# Nanobody variants against a bacterial MmcQ/YjbR family DNA-binding protein

Target sequence: MDLETIRDFALSFKESSEGFPFDSDTLVFKVAGKMFLLVSLEYNPIKMSLKHLPEKGLDYREQYSSVEGAYHMNKTHWSSVVLDGSIDWETLRSWIQDSHDLVVSSLPKYKQKELRGDA

Starting nanobody (numbered sequentially along the chain): QVQLVESGGGSVQPGGSLRLSCVVSGYISSDYAVGWFRQVPGKGLEWVSGIAWDTGYAYYADSVKGRFTISQDNAKNTVYLQMNSLKPEDTAMYYCAAGNVDYFREGGMDYWGKGTQVTVSS

A model of the two together, with the target as the first chain:
């Protein structure tokens, strides 16, 4: 699992973008202007932070020692994952998908329809 | 209408602590950051710290990392800046501000408070 694989998947979502709004070491992915994935490049292994329902975050942290509450963020809805190889890509991809979908669900209905292609 | 009202400024000796508060009234877009800028007389505004409204992601200027902590209490619509290990160079007027997260640390702000004075004197 490497940064390019994460970037490719995160940028595959409609109206997604990447940038460094906070510092030069934190790569942020947005959908329609809202953050759904952050990658902390200053760590080795790198860490990524993603959004979840509160109960899911508790489940992830209980199941996986590489998952912790997100640094500098709301730990109720955000967790950080150390990309040390202990969690396979298929699982990580599903969590990224879920994070994206959760963020999209918070958008106005017209934007949700636009992102689904129902326009 | 968005309004930002600061409080908690004052005078302390070097090594002291202060906690600034910023009460936010009105709607803040989820793609905004709220945080603090400071101004020393005769100098431009210096970004100090911000917190992304949506994620709670806290970030800091290098000059204050490890000494200052920004936090938010959304139930009270309040942002706090805990300032520890204060130095004379931290003396400034501190402004609470809000703007789009992509431009905030570079001075992109749509709303400002009136400021609260912090004085650190030896």
């Amino acid at each position: 699992m490497d940064l390019e694989t994460i970037r490719d998947f995160a940028l595959s979502f409609k109206e997604s973008s990447e940038g460094f709004p906070f510092d030069s070491d934190t790569l942020v992915f947005k959908v329609a202007g809202k953050m759904f994935l952050l990658v902390s490049l200053e760590y080795n292994p790198i860490k990524m932070s993603l959004k979840h329902l509160p109960e899911k975050g508790l489940d992830y942290r209980e199941q996986y020692s590489s998952v912790e509450g997100a640094y500098h963020m709301n730990k109720t809805h955000w967790s950080s994952v150390v990309l040390d190889g202990s969690i396979d890509w298929e699982t990580l991809r599903s969590w990224i998908q879920d994070s994206h979908d959760l963020v999209v669900s918070s958008l106005p209905k017209y934007k949700q329809k636009e992102l689904r292609g129902d326009a | 209408q968005v309004q930002l009202v600061e409080s908690g400024g004052g005078s302390v000796q070097p090594g002291g602590s202060l906690r600034l508060s910023c009460v936010v009234s009105g709607y803040i877009s989820s793609d905004y950051a709220v945080g603090w800028f400071r101004q020393v007389p005769g100098k431009g505004l210096e970004w100090v710290s911000g917190i992304a409204w949506d994620t709670g992601y806290a970030y800091y200027a290098d000059s204050v990392k490890g000494r200052f902590t920004i936090s938010q209490d959304n139930a009270k619509n309040t942002v706090y800046l805990q300032m520890n290990s204060l130095k004379p160079e931290d003396t400034a007027m501190y402004y609470c501000a809000a703007g789009n997260v992509d431009y905030f640390r570079e001075g992109g702000m749509d709303y400002w408070g009136k400021g609260t004075q912090v004085t650190v004197s030896s």

All structures and effects described here are computed predictions rather than measurements, and real binding may differ.

## 1. Thr55Asn

Thr55Asn, in the binder's CDR2, is favored by the calculation and becomes the current lead. Like threonine, asparagine rests against target Met73 and Trp78 and shares a backbone hydrogen bond with Asn74. It gives up the contact with target Met35, so the contacts alone do not explain the gain.

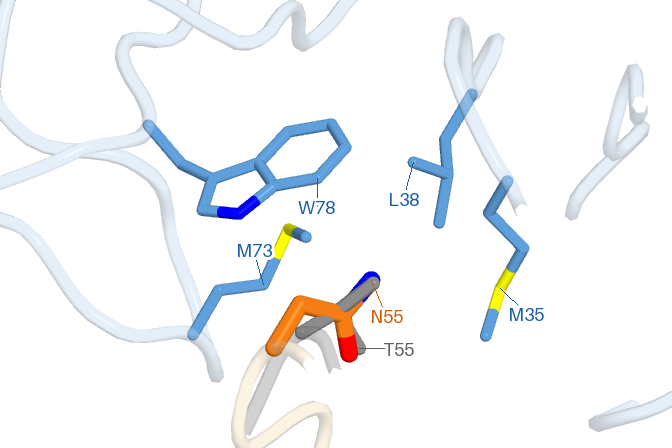
Thr55Asn, with the old side chain in gray, the new one in orange, and target Met35, Leu38, Met73 and Trp78 in blue. In every panel, a dashed line is a polar contact in that particular model; the description keeps to bonds found in a majority of the models.

## 2. Tyr59Gln

With Tyr59Gln in CDR2, predicted affinity decreases sharply. The tyrosine lies against target Phe22, whereas the glutamine design cannot be placed reliably on the target. A flexible amide is probably a poor substitute for an aromatic ring beside phenylalanine.

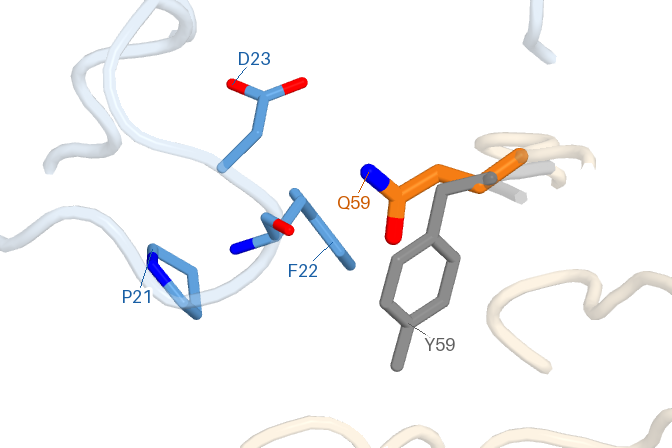
Tyr59Gln beside target Pro21, Phe22 and Asp23.

## 3. Tyr57Ala

The CDR2 mutation Tyr57Ala is computed to be highly unfavorable. Tyr57 touches target Phe22, Thr26, Leu38, His72 and Met73, and hydrogen-bonds to Thr26. A methyl group can neither span that surface nor supply the bond, which may be why no dependable complex emerges.

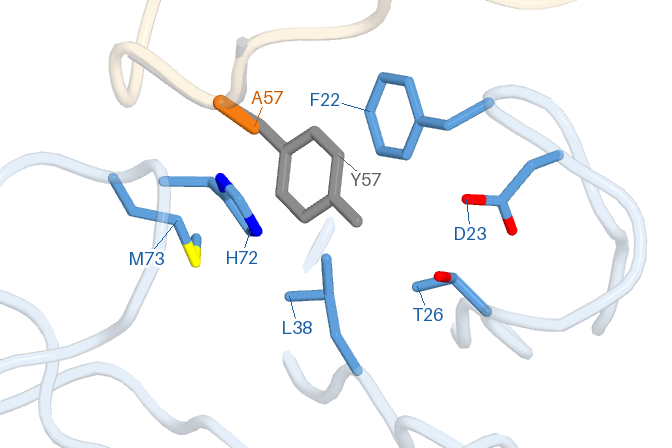
Tyr57Ala overlaid on the current lead's pose, with target Phe22, Thr26, Leu38, His72 and Met73.

## 4. Asn55Gly

The calculation disfavors Asn55Gly. Glycine keeps the backbone bond to target Asn74 but has no side chain to meet Met73 and Trp78. Binder Asp54 gains a salt bridge to target Lys51, and binder Tyr57 a backbone bond to target His72, yet these apparently do not offset the lost packing or added flexibility.

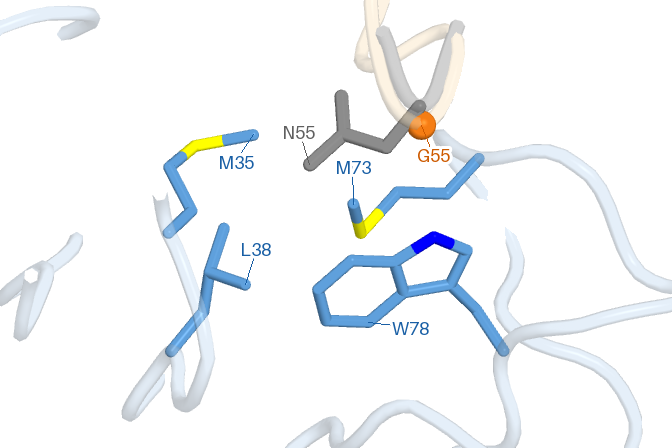
Asn55Gly near target Met35, Leu38, Met73 and Trp78.

## 5. Ala52Ile + Asn55Tyr

Predicted affinity decreases greatly for Ala52Ile + Asn55Tyr, and the binding arrangement becomes uncertain. In the current lead, Ala52 sits against target Phe22, and Asn55 against target Met73 and Trp78. Two larger side chains may crowd this part of CDR2, though their effects cannot be separated here.

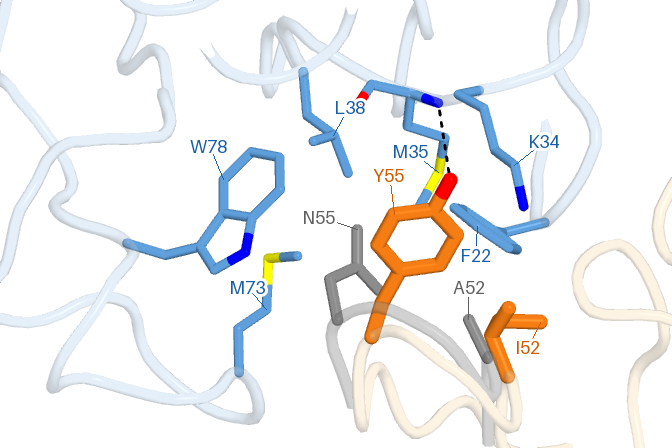
Ala52Ile + Asn55Tyr with target Phe22, Met35, Met73 and Trp78.

## 6. Tyr57Val

Tyr57Val is strongly disfavored by the calculation, which finds no convincing placement for it. Valine is hydrophobic but short and branched. It probably cannot cover target Phe22, Leu38 and Met73 as the ring does, and it has no hydroxyl for Thr26.

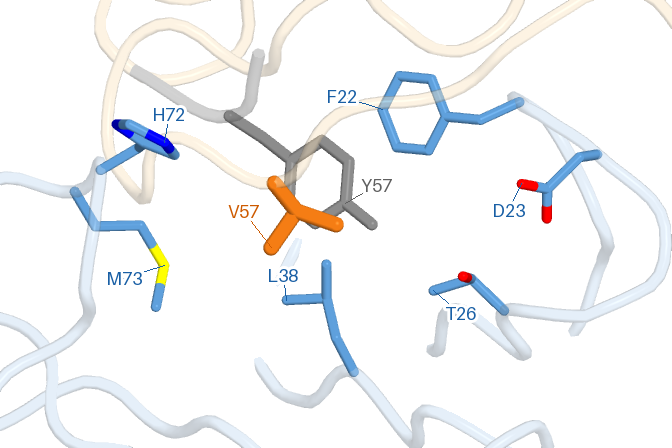
Tyr57Val among target Phe22, Thr26, Leu38 and Met73.

## 7. Val101Asp

In CDR3, Val101Asp brings a large decrease in predicted affinity. Valine meets the nonpolar rings of target Pro21 and Phe22. The aspartate design has no trustworthy geometry, but burying a carboxylate against those rings would likely be costly.

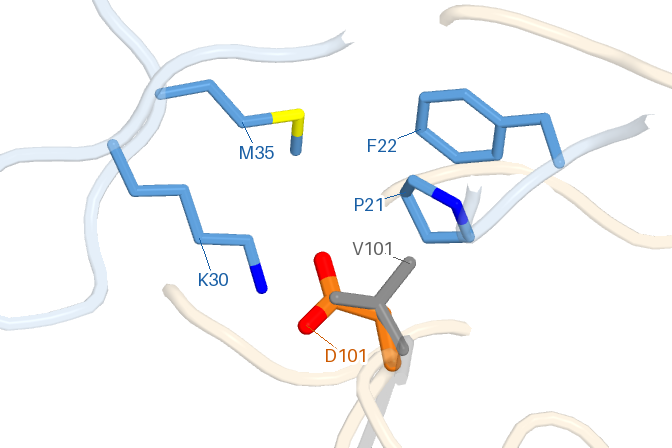
Val101Asp overlaid on the current lead's pose, with target Pro21, Phe22, Lys30 and Met35.

## 8. Tyr57Leu

Tyr57Leu is computed to be very unfavorable, leaving the complex poorly defined. Leucine offers more nonpolar bulk than alanine or valine, so hydrophobicity alone seems insufficient. The site may need the flat ring, the hydrogen bond to target Thr26, or both.

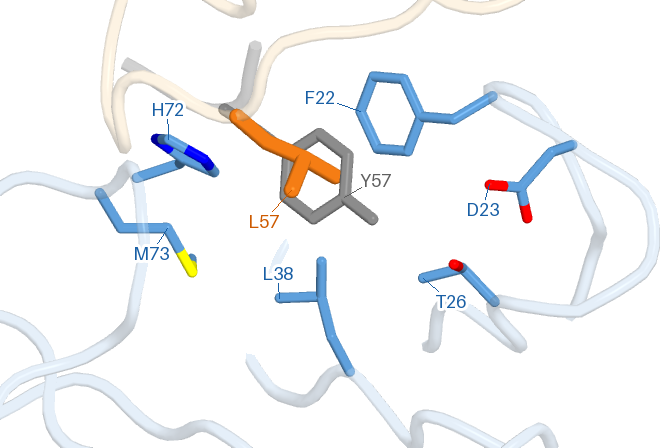
Tyr57Leu among target Phe22, Thr26, Leu38 and Met73.

## 9. Tyr57Val + Arg105His

The calculation heavily disfavors Tyr57Val + Arg105His and gives no reliable complex. In the current lead, CDR3 Arg105 lies along target Phe22 and Asp23 and hydrogen-bonds to the Phe22 backbone. The shorter histidine might not reach as well, but Tyr57Val is so damaging alone that little can be concluded about position 105.

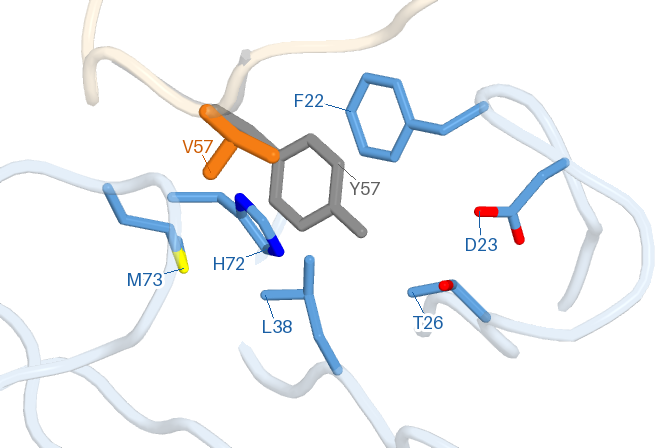
Tyr57Val overlaid on the current lead's pose, with target Phe22, Asp23, Thr26 and Leu38.

## 10. Asp54Phe + Asn55Tyr

Predicted affinity decreases with Asp54Phe + Asn55Tyr. Asp54 only grazes target Lys34 and Met35, and phenylalanine finds no lasting partner. Tyr55 keeps contact with target Met73 and Trp78, reaches Met35 and hydrogen-bonds to its backbone. However, binder Tyr57 loses its bond to target Thr26, suggesting that the added bulk disturbs the loop's fit.

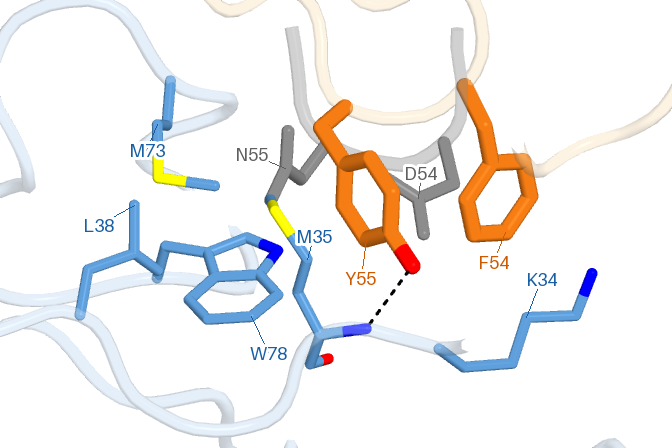
Asp54Phe + Asn55Tyr near target Lys34, Met35, Met73 and Trp78.

## 11. Asp102Ser

Asp102Ser, in CDR3, is computed to be strongly unfavorable. The salt bridge to target Lys30 becomes a hydrogen bond from a neutral hydroxyl, and binder Arg105 loses contact with target Asp23. The charge pairing appears important and may also help position the loop.

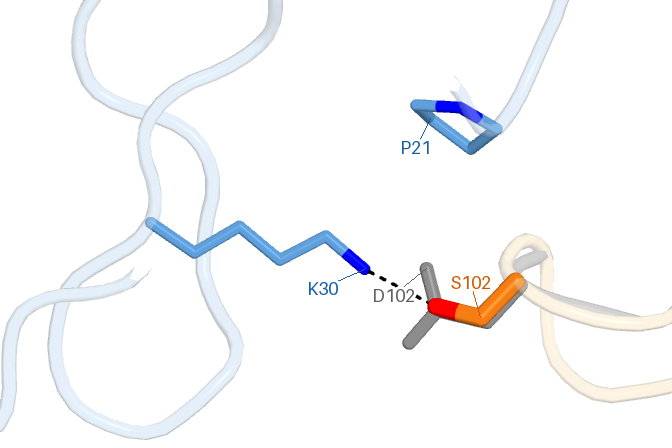
Asp102Ser beside target Pro21 and Lys30.

## 12. Tyr59Glu

For Tyr59Glu, predicted affinity decreases steeply, and the binder's position is unresolved. Glutamate removes the ring that meets target Phe22 and adds a charge. Since neutral glutamine also fares badly, the missing ring is the simpler explanation.

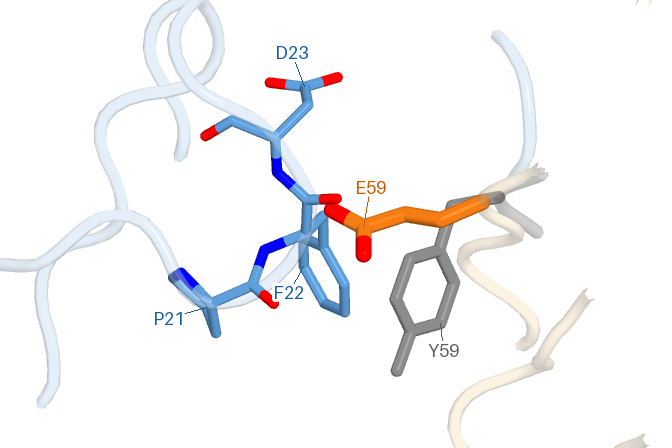
Tyr59Glu overlaid on the current lead's pose, with target Pro21, Phe22 and Asp23.

## 13. Ser30Asp

Ser30Asp in CDR1 leaves predicted affinity essentially unchanged and is not carried forward. A glancing contact with target Lys34 becomes a salt bridge. The attraction may be roughly cancelled by the cost of stripping water from both charges.

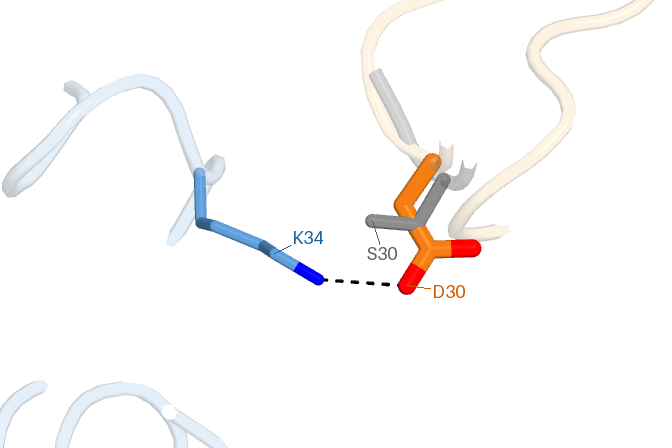
Ser30Asp next to target Lys34.

## 14. Gly56Ala + Arg105Lys

Gly56Ala + Arg105Lys is disfavored by the calculation. In CDR2, Gly56 only brushes target His72, Met73 and Asn74, while alanine settles against Asn74. Lys105 preserves the contact and backbone bond with target Phe22 but loses Asp23. Arginine's broad guanidinium group may fit better there, although neither mutation is tested alone.

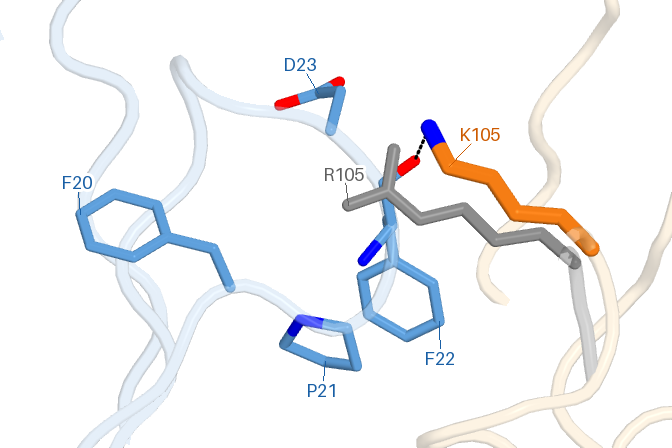
Arg105Lys along target Phe20, Pro21, Phe22 and Asp23.

## 15. Gly56Glu + Val101Pro

Gly56Glu + Val101Pro is computed to be highly unfavorable, with no credible bound arrangement. Proline restricts the backbone and could reshape CDR3 where valine meets target Pro21 and Phe22. Glutamate adds bulk and charge near target Asn74, and this design alone cannot tell the two effects apart.

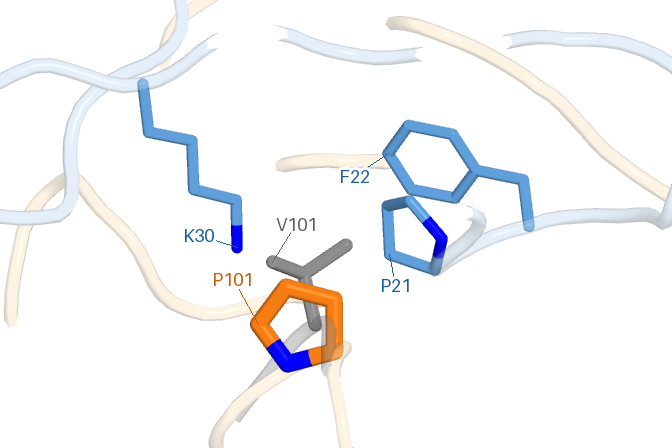
Val101Pro near target Pro21, Phe22 and Lys30.

## 16. Asp31Tyr

Predicted affinity increases with Asp31Tyr in CDR1, which joins Thr55Asn in the current lead. Aspartate hardly reaches target Gly33, whereas tyrosine lies across Gly33 and Lys34 and hydrogen-bonds to the Ala32 backbone. Glycine leaves the target's main chain accessible, which plausibly suits a flat ring with a polar tip.

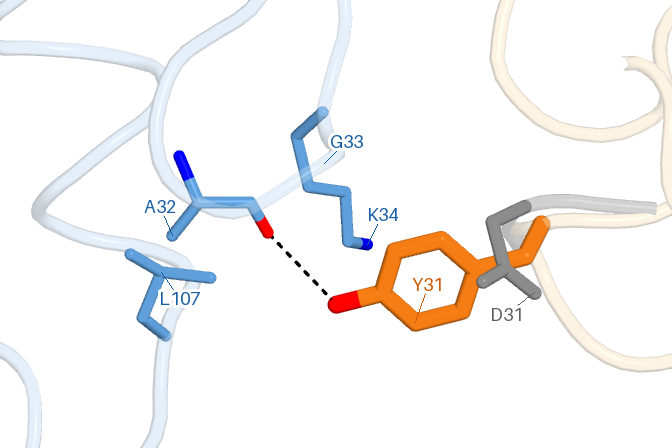
Asp31Tyr with target Ala32, Gly33, Lys34 and Leu107.

## 17. Tyr31Phe + Val101Leu

The calculation disfavors Tyr31Phe + Val101Leu. Phenylalanine still covers target Gly33 and Lys34 but loses the bond to Ala32. Leucine touches target Phe22 and Met35, just as valine does in the current lead. The missing hydroxyl is a plausible cause, though leucine's extra bulk could also contribute.

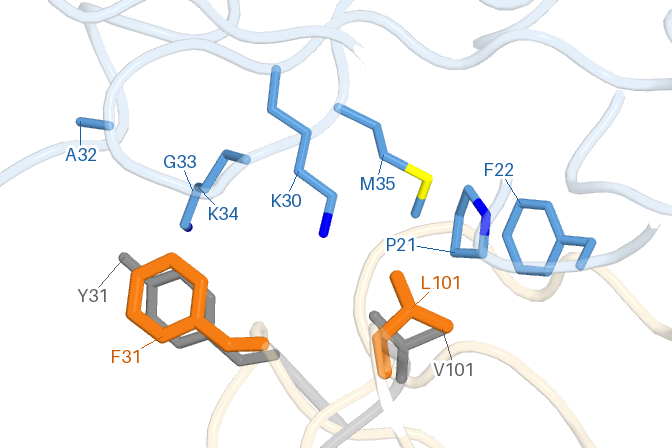
Tyr31Phe + Val101Leu with target Phe22, Ala32, Gly33, Lys34 and Met35.

## 18. Gly56Glu + Ala58Thr

Gly56Glu + Ala58Thr is computed to be favorable, and both CDR2 mutations enter the current lead. Where glycine only skims target His72 and Met73, glutamate rests against Asn74 and hydrogen-bonds to it. Thr58 retains alanine's backbone bond to target His72. The new contacts belong to Glu56, but the gain can be credited only to the pair. Glutamate's acceptance here suggests that proline was the main liability in design 15.

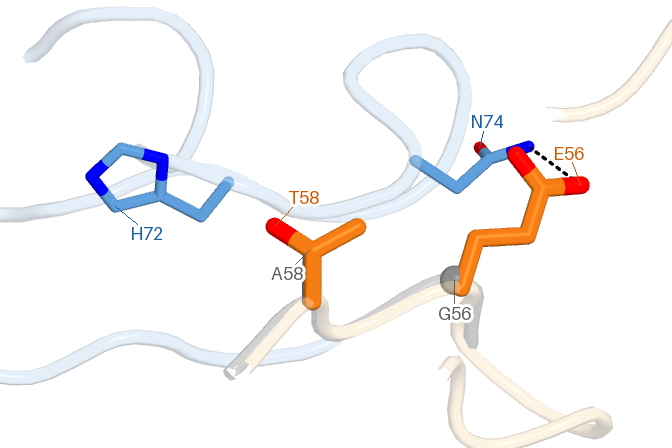
Gly56Glu + Ala58Thr beside target His72 and Asn74.

## The resulting nanobody

The best design is Asp31Tyr + Thr55Asn + Gly56Glu + Ala58Thr. The calculation strongly favors it over the start, and its interface is predicted with confidence.

Final sequence: QVQLVESGGGSVQPGGSLRLSCVVSGYISSYYAVGWFRQVPGKGLEWVSGIAWDNEYTYYADSVKGRFTISQDNAKNTVYLQMNSLKPEDTAMYYCAAGNVDYFREGGMDYWGKGTQVTVSS

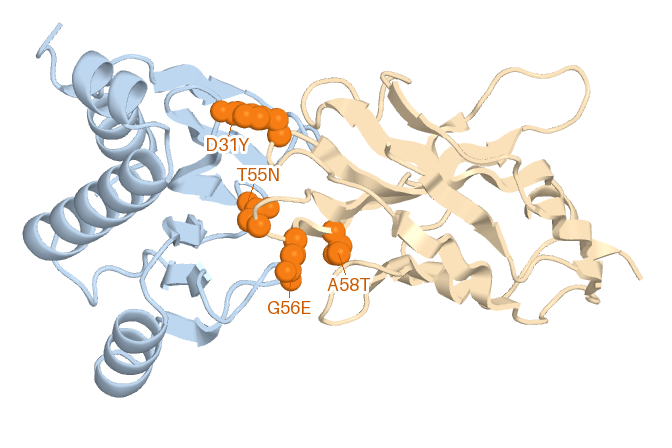
The final complex, with the target in pale blue, the binder in pale orange, and side chains that differ from the start as orange spheres.

## What the predictions favor against this target

The modelled interface centers on target Phe22, surrounded by binder Ala52, Tyr57, Tyr59, Val101 and Arg105. The predictions favor tyrosine at 57, which also bonds to target Thr26, an aromatic ring at 59, and a compact nonpolar side chain at 101. They also favor an acid at 102 to pair with target Lys30. Keeping a small residue at 52 and arginine at 105 looks prudent, though that evidence comes only from paired mutations.

Around this core, the preferred side chains combine packing with polarity: tyrosine at 31 over target Ala32 to Lys34, asparagine at 55 against target Met73 and Trp78, and glutamate at 56, together with threonine at 58, along target His72 to Asn74.

The calculations argue against aliphatic residues at 57, glutamine or glutamate at 59, glycine at 55, serine at 102, and aspartate or probably proline at 101. Bulky pairs among positions 52, 54 and 55 are also disfavored. An added contact, such as a salt bridge from position 30, need not raise predicted affinity, so preserving the aromatic core and the pairing with target Lys30 comes first.